Biochemist: How does an antibody grip a patch of β-strands where acidic side chains, costly to strip of water, lie beside leucines and arginines? That is the problem posed by our target, a Cupin 2 conserved barrel domain protein.

Its sequence is: MFYKGEDEGYRQPLAGISQKTLVYGKESLLTEFRLSRGSHLPQHSHPQEQTGYMVSGRMLLSIGSEEFEAERGDSWCIPGGVEHGALILEDSVAVEIFSPIRTDYIP

The starting Fv is: VH: QVQLQESGPGLVKPSETLSLTCTVSGFSVLSYLLHWVRQAPGKGLEWLGVIVGDQLRRYNTPFTSRLTISVDTSKNQFSLKLSSVTAADTAVYYCARRRRGAFDHWGQGTLVTVSS VL: EIVLTQSPDFQSVTPKEKVTITCRASQSVSDRLHWYQQKPDQSPKLLIKHASTLVSGIPSRFSGSGSGTDFTLTINSLEAEDAATYYCQQSLRSPSTFGQGTKLEIK

Computed backbone of the complex, before any changes:
């Protein structure tokens, strides 16, 4: 299934963090995050494995006990159950894939 | 041009508070990890702490009760306060910018002597 | 805390010689190991980042190698201006730590 990019359909689960599920199938779900500078994603975890790619911007990404400065072109894998969070240093866009599907992200 | 410059008093009396300011140019204090590092005379480098985006501060364990790092966004500056100083706090103090783990830019350093 | 131990502490060197400085970490730091040069009365200057990446503007006689726990800084043909103290620094785990330094002097 093919979907065109649109500026509609974003939700805001936290202040300064906009999220839209772009597409999903049986095994994986692709989502985009638009992240305002100064926003904070508190430490959290979920059973799904999460892979990500930094489209633009900068953030301080924490994965378990380690911290990484993510910039355009960087990628990461967060295993299921691992605590993670982020502090947004510049207005950013990231895409992330969850497997299995996060059913709470299905529109 | 990316630049960092330390300023503050070079002499501080024991038990008082050491206060330094780092003025940065060429980037915003809110967009990078900004650090204080010191070097006692004839000794190696000692990391003191970091401020990130005026929201996250981390201090090296020996300093957690005495160290405060703050930012003034209107002046594009960040600051160090170290309370209850002793002669052991005599050192050259550097501010530095960290990017992807490395300290890519440093101030010139300022010597602070703790003496009566 | 990750301890970085440099070898040697001090070395008297002759111009045009090849000089090797080592840094050993108490536990793996992956490639998150960086090298600095500090001349008397000057601030540290970044030479090598991420074990082996030469910083723009640093002479090509400097090189770095290693990963995990064992790292090497090499100066292939020493110049008189290279007399300085050299530090390694790890950035994988908080607190970020420095080696004790290696002082090079010209004979």

Structural biologist: All structures and outcomes here are computed predictions, and real binding may differ. Numbering is sequential along each chain. Antibody residues are marked VH or VL, and unmarked residues are the target's.

Biochemist: What happens with VH p.Arg58Met and p.Arg100Ser?

Structural biologist: VH Arg58 in CDR-H2 forms a salt bridge with Glu67. VH Arg100 in CDR-H3 pairs with Glu71 and Asp74, and its backbone hydrogen-bonds to Glu69. The design is far less likely to bind, by the model, than its parent, the best design so far. It cannot be placed reliably, plausibly because both changes remove partners for target carboxylates.

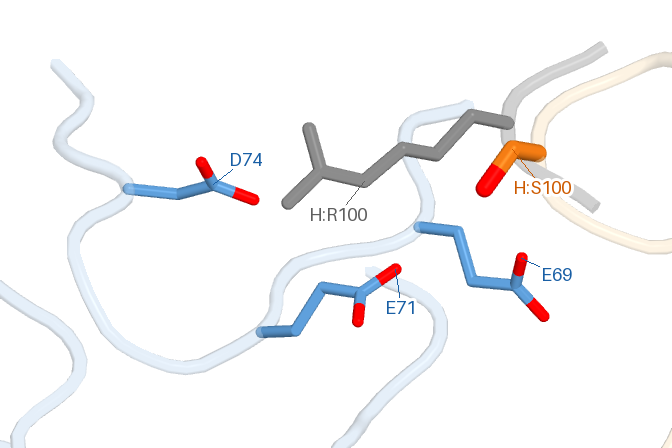
VH p.Arg100Ser beside target Glu69, Glu71 and Asp74, with the old side chain gray, the new one orange and target residues blue. Throughout, dashed lines are the polar contacts of just the one model drawn; the text counts only contacts that most of the models share.

Biochemist: And VH p.Gln55Val with p.Arg57Gln?

Structural biologist: In CDR-H2, VH Gln55 hydrogen-bonds to the Gly38 backbone and rests against Leu87, while VH Arg57 has no steady partner. This is expected to be a weaker binder. Its position on the target is uncertain, but valine's inability to make that hydrogen bond may contribute.

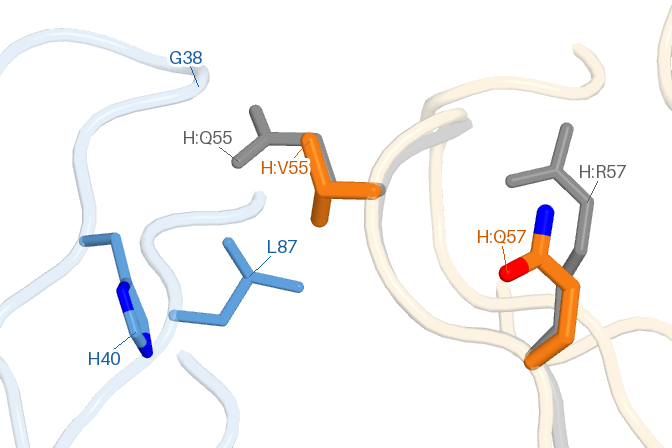
VH p.Gln55Val and p.Arg57Gln with target Gly38, His40 and Leu87.

Biochemist: What about VH p.Ser28Asp with VL p.Val55Ala?

Structural biologist: Neither original residue, in CDR-H1 and CDR-L2 respectively, holds a steady contact. The modelled interface improves, and this becomes the parent. VH Asp28 forms a salt bridge with Arg37, and VH Ser31 gains a hydrogen bond to Glu90. VL Ala55 stays unengaged, so the new charge pair is the likelier cause, though neither change is tested alone.

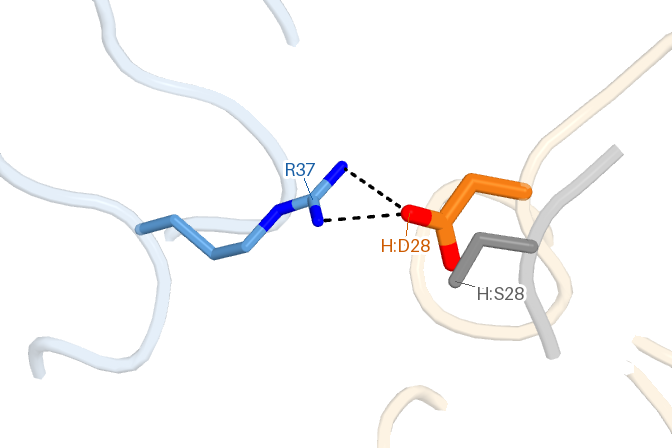
VH p.Ser28Asp beside target Arg37.

Biochemist: How do VH p.Leu33Lys and p.Arg98Asn fare with VL p.Leu92Arg?

Structural biologist: VH Leu33 in CDR-H1 lies against Glu69, which pairs with VH Arg98 in CDR-H3. VL Leu92 in CDR-L3 touches Glu66. Computed binding is about level, so the parent stays. VH Lys33 takes over the Glu69 salt bridge and VL Arg92 pairs with Glu66, but hydrogen bonds from the VH Gly101 backbone to Glu69 and from VL Arg93 to Ser65 disappear. Gains and losses may cancel.

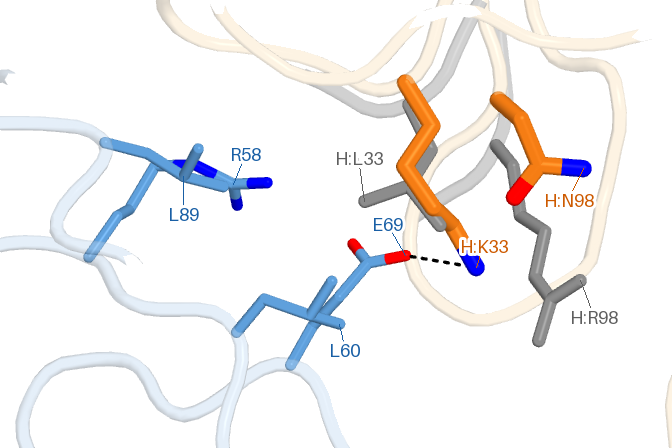
VH p.Leu33Lys and p.Arg98Asn with target Arg58, Leu60, Glu69 and Leu89.

Biochemist: And VH p.Arg98Glu with VL p.Ser96Arg?

Structural biologist: VH Arg98 has its Glu69 salt bridge, while VL Ser96 in CDR-L3 has no regular contact. The pair is predicted to stabilize the complex and is carried forward. VL Arg96 pairs with Glu67. VH Glu98 only grazes Glu69, which now pairs with VH Arg99. VH Leu33 shifts from Glu69 to Leu60, and VH Ser31 trades Glu90 for the Leu89 backbone. The benefit may come from giving Glu67 another partner while Glu69 stays compensated.

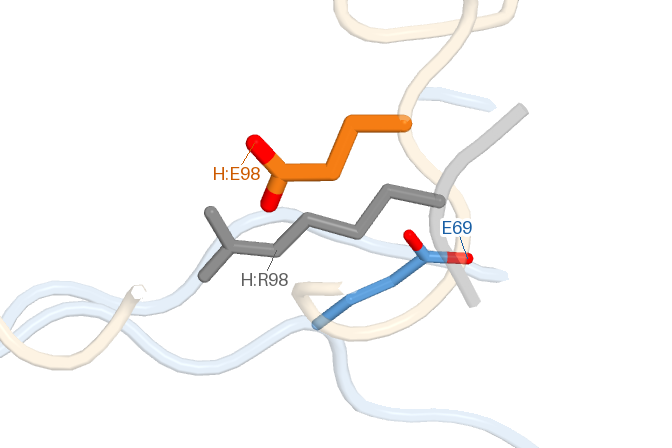
VH p.Arg98Glu beside target Glu69.

Biochemist: What follows from VH p.Leu30Ser and VL p.Arg93Tyr?

Structural biologist: VH Leu30 in CDR-H1 brushes Arg37 and Leu89. VL Arg93 in CDR-L3 hydrogen-bonds to Ser65 and pairs with Glu66. The design is about as likely to bind, by the model, and is not kept. VL Tyr93 lies against both residues and hydrogen-bonds to Glu66, perhaps offsetting the lost salt bridge. Elsewhere, VH Val52 leaves Leu60 and VH Gln55 releases Gly38.

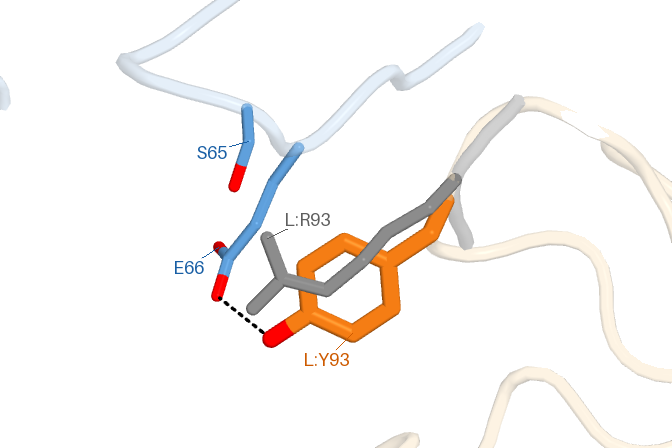
VL p.Arg93Tyr with target Ser65 and Glu66.

Biochemist: What about VH p.Leu33Phe and p.Gln55Asn?

Structural biologist: VH Leu33 sits against Leu60, and VH Gln55 reaches Gly38 and Leu87. The modelled interface deteriorates sharply. VH Phe33 contacts Leu60 and Glu69, the shorter VH Asn55 keeps only Leu87, and VL Leu92 loses its hold on Glu66, Glu67 and Phe68. The bulky ring may shift the antibody's seating, compounding the lost Gly38 bond.

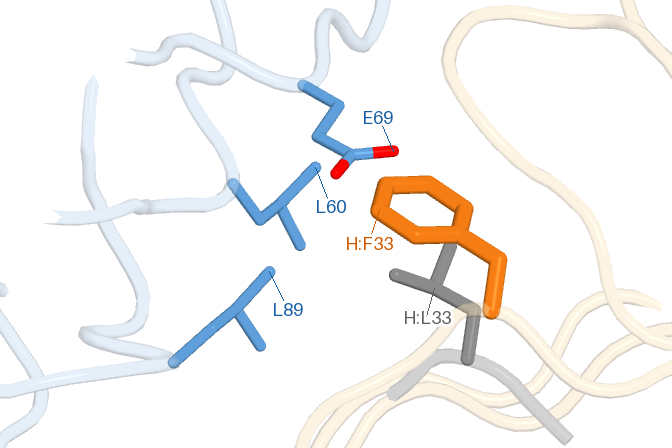
VH p.Leu33Phe with target Leu60, Glu69 and Leu89.

Biochemist: And VH p.Asp28Glu with p.Ser31Glu?

Structural biologist: VH Asp28 pairs with Arg37. VH Ser31, also in CDR-H1, hydrogen-bonds to Arg37 and the Leu89 backbone, and through its own backbone to target Arg58. Computed binding goes down. Both glutamates form salt bridges with Arg37, but the Leu89 bond is gone. Two acids sharing an arginine may be poor compensation for a small hydrogen-bond donor.

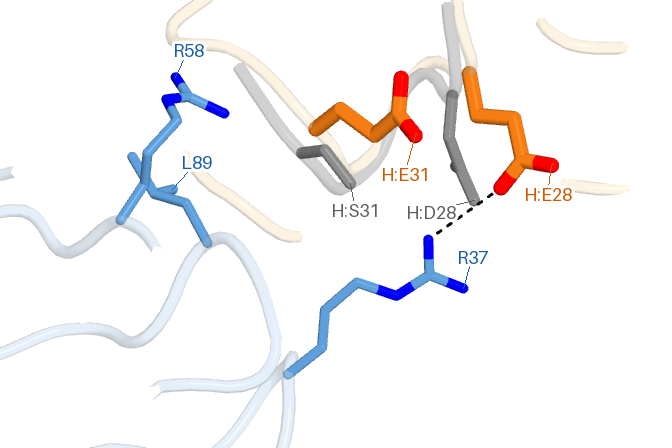
VH p.Ser31Glu and p.Asp28Glu with target Arg37, Arg58 and Leu89.

Biochemist: How about VH p.Arg58Lys with VL p.Arg32Asn and p.Ser91Gly?

Structural biologist: VH Arg58 pairs with Glu67. VL Arg32 in CDR-L1 just reaches Phe68, and VL Ser91 in CDR-L3 skims Glu67. This is expected to be a stronger binder and becomes the parent. VH Lys58 keeps the salt bridge, VL Asn32 has no steady contact, and VL Gly91 remains marginal. VL Ser94 gains a hydrogen bond to Glu67, while VH Val52 leaves Leu87. CDR-L3 may settle better around Glu67, but no single change can be credited.

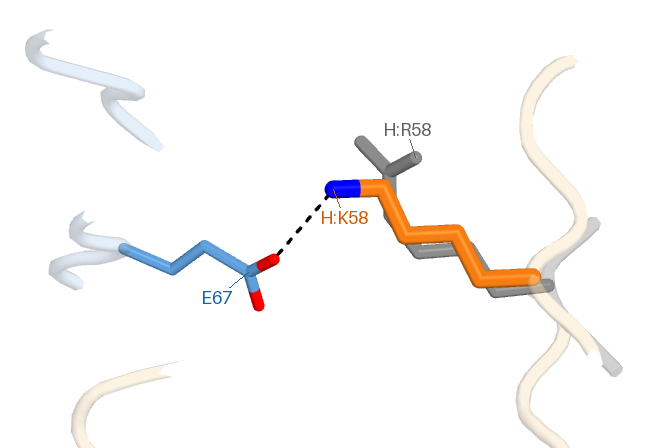
VH p.Arg58Lys beside target Glu67.

Biochemist: What do VH p.Leu33Arg and p.Arg100Lys do?

Structural biologist: VH Leu33 touches Leu60, and VH Arg100 engages Glu69, Glu71 and Asp74. The changes are predicted to destabilize the complex greatly. Yet VH Lys100 keeps those contacts, and VH Arg33 adds salt bridges to Glu67 and Glu69, although VH Ser31 loses its Leu89 bond. The contacts do not readily explain so large a drop.

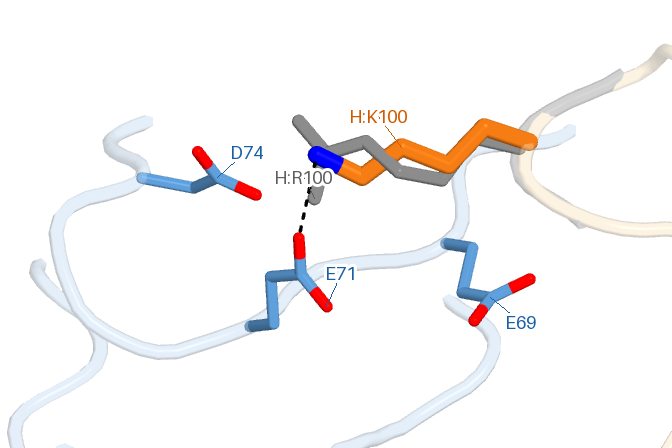
VH p.Arg100Lys with target Glu69, Glu71 and Asp74.

Biochemist: And VL p.Asp31Thr with p.Arg96Ala?

Structural biologist: VL Asp31 in CDR-L1 has no steady partner, whereas VL Arg96 pairs with Glu67. Computed binding goes down steeply. Neither new residue engages the target, and Glu67 also loses its hydrogen bonds with VL Ser94 and the VL Leu92 backbone. This suggests that the arginine anchors CDR-L3.

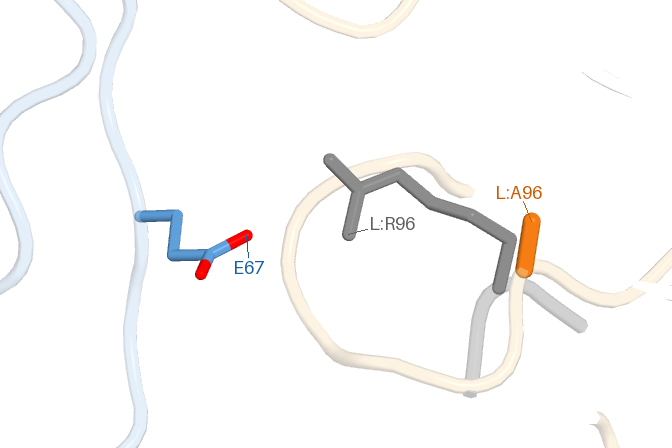
VL p.Arg96Ala beside target Glu67.

Biochemist: What about VH p.Arg99Met with VL p.Arg96His?

Structural biologist: VH Arg99 in CDR-H3 pairs with Glu69 and Glu71, despite lying near the like-charged target Arg58, and VL Arg96 holds Glu67. By the model, this design is much less likely to bind. No dependable arrangement emerges, but methionine and a mostly neutral histidine presumably cannot replace those salt bridges.

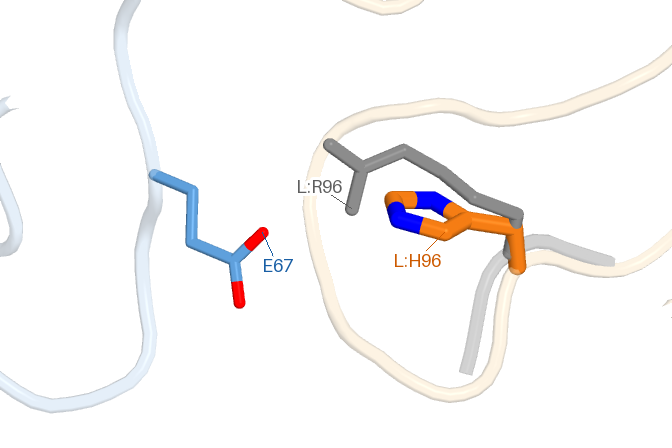
VL p.Arg96His, laid onto the parent's pose, beside target Glu67.

Biochemist: How do VH p.Leu56Glu, p.Glu98Tyr and p.Arg100Tyr fare?

Structural biologist: VH Leu56 in CDR-H2 brushes Leu60 and Leu87, VH Glu98 grazes Glu69, and VH Arg100 pairs with Glu71 and Asp74. The modelled interface deteriorates severely. VH Glu56 hydrogen-bonds to His40 and VH Tyr100 to Glu71, while VH Tyr98 makes little contact. The salt bridges from VH position 100 vanish, as do the links from VH Arg99 to Glu71 and VH Gln55 to Gly38. Those losses probably outweigh the additions.

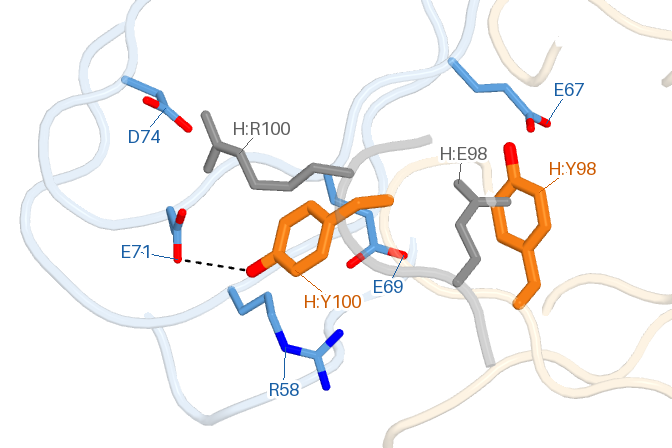
VH p.Arg100Tyr and p.Glu98Tyr with target Arg58, Glu67, Glu69, Glu71 and Asp74.

Biochemist: And VH p.Leu30Trp with p.Arg99Asp?

Structural biologist: VH Leu30 lightly touches Arg37 and Leu89, and VH Arg99 bridges Glu69 and Glu71 near target Arg58. A far weaker binder is expected, with no trustworthy placement. Aspartate might suit that target arginine, but repulsion from the glutamates likely dominates. Tryptophan's bulk could also contribute.

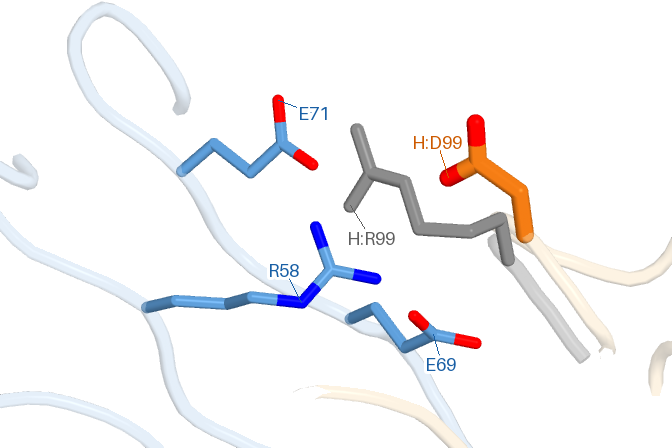
VH p.Arg99Asp with target Arg58, Glu69 and Glu71.

Biochemist: What happens with VH p.Ser31Ile and p.Glu98Asn?

Structural biologist: In this parent, the VH Ser31 hydroxyl bonds to Arg37, Glu90 and the Leu89 backbone, while VH Glu98 hardly meets Glu69. Computed binding goes down. VH Ile31 rests against Arg37 and Leu89 and keeps its backbone bond to target Arg58, and VH Asn98 remains peripheral. Losing the hydroxyl is the likelier cost.

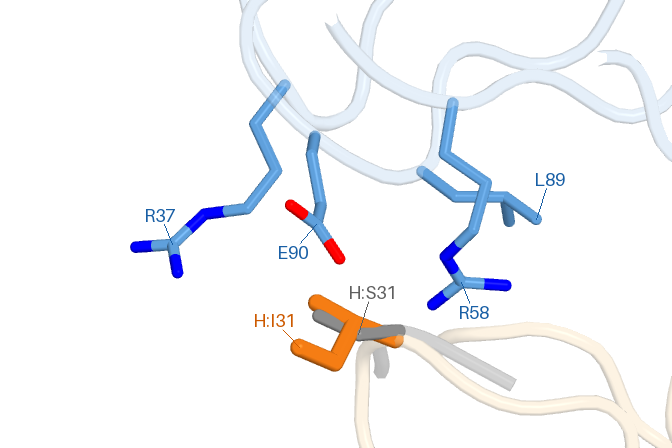
VH p.Ser31Ile with target Arg37, Arg58, Leu89 and Glu90.

Biochemist: How about VH p.Tyr32Phe and p.Leu56Val with VL p.Arg93Lys?

Structural biologist: VH Tyr32 in CDR-H1 lies against target Arg58, VH Leu56 skims Leu60 and Leu87, and VL Arg93 engages Ser65 and Glu66. The combination is predicted to destabilize the complex. VH Phe32 keeps its contact, and VH Val56 settles against Leu87. VL Lys93 retains the Ser65 hydrogen bond but lacks the Glu66 salt bridge, which may explain the decline.

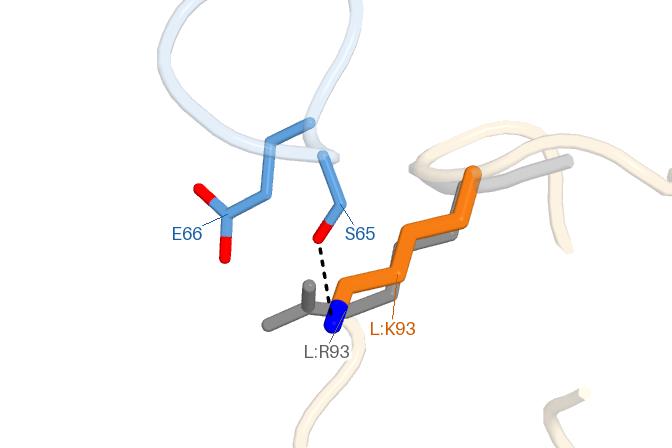
VL p.Arg93Lys with target Ser65 and Glu66.

Biochemist: And VH p.Leu30Ile, p.Ser31Tyr and p.Tyr32Phe?

Structural biologist: VH Leu30 brushes Arg37 and Leu89, VH Ser31 bonds to both and to Glu90, and VH Tyr32 leans on target Arg58. The modelled interface deteriorates greatly. VH Tyr31 lies against Arg37 without serine's side-chain bonds, VH Ile30 and VH Phe32 make only glancing contact, and VH Asp28 loses its salt bridge. A large ring in serine's place may displace CDR-H1.

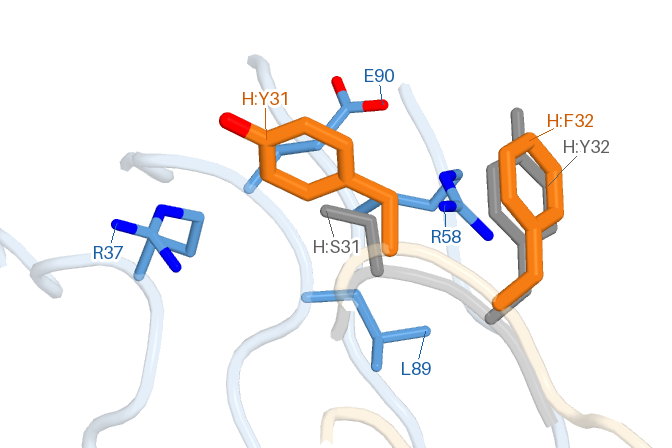
VH p.Ser31Tyr and p.Tyr32Phe with target Arg37, Arg58, Leu89 and Glu90.

Biochemist: Which design ranks highest overall?

Structural biologist: The one combining VH p.Ser28Asp, p.Arg58Lys and p.Arg98Glu with VL p.Arg32Asn, p.Val55Ala, p.Ser91Gly and p.Ser96Arg. It is expected to be a far stronger binder than the start, and its interface is predicted with confidence.

Its sequence is: VH: QVQLQESGPGLVKPSETLSLTCTVSGFDVLSYLLHWVRQAPGKGLEWLGVIVGDQLRKYNTPFTSRLTISVDTSKNQFSLKLSSVTAADTAVYYCARERRGAFDHWGQGTLVTVSS VL: EIVLTQSPDFQSVTPKEKVTITCRASQSVSDNLHWYQQKPDQSPKLLIKHASTLASGIPSRFSGSGSGTDFTLTINSLEAEDAATYYCQQGLRSPRTFGQGTKLEIK

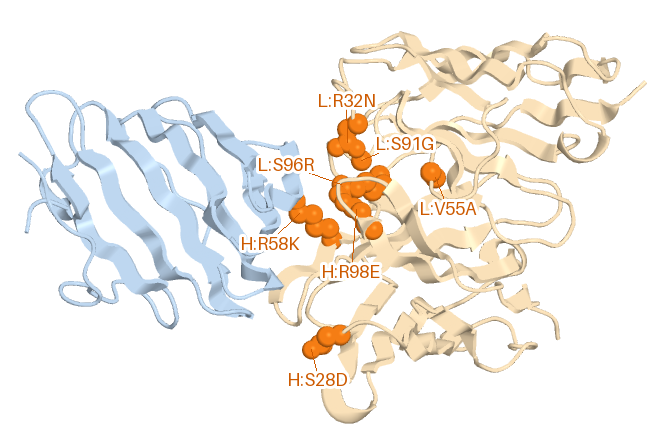
The whole complex, with the target pale blue, the antibody pale orange and side chains that differ from the start as orange spheres.

Biochemist: So what does this target want from a binder?

Structural biologist: The predictions favor positive side chains along its acidic strands: VH Arg99 and VH Arg100 facing Glu69, Glu71 and Asp74, VL Arg96 and VH Lys58 at Glu67, and VL Arg93 at Glu66, where tyrosine also seems tolerated. Around Arg37 they favor an acid at VH 28 and a small hydroxyl at VH 31. VH Leu33 and VH Val52 supply modest hydrophobic cover for Leu60, VH Tyr32 lies against target Arg58, and VH Gln55 reaches the Gly38 backbone.

Because the changes come in groups, each preference is an inference. Still, the predictions argue against removing the charges at VH 99, VH 100 or VL 96, enlarging VH 31, or placing phenylalanine or arginine at VH 33. Lysine cannot be assumed to replace arginine everywhere, and extra salt bridges do not by themselves raise computed binding.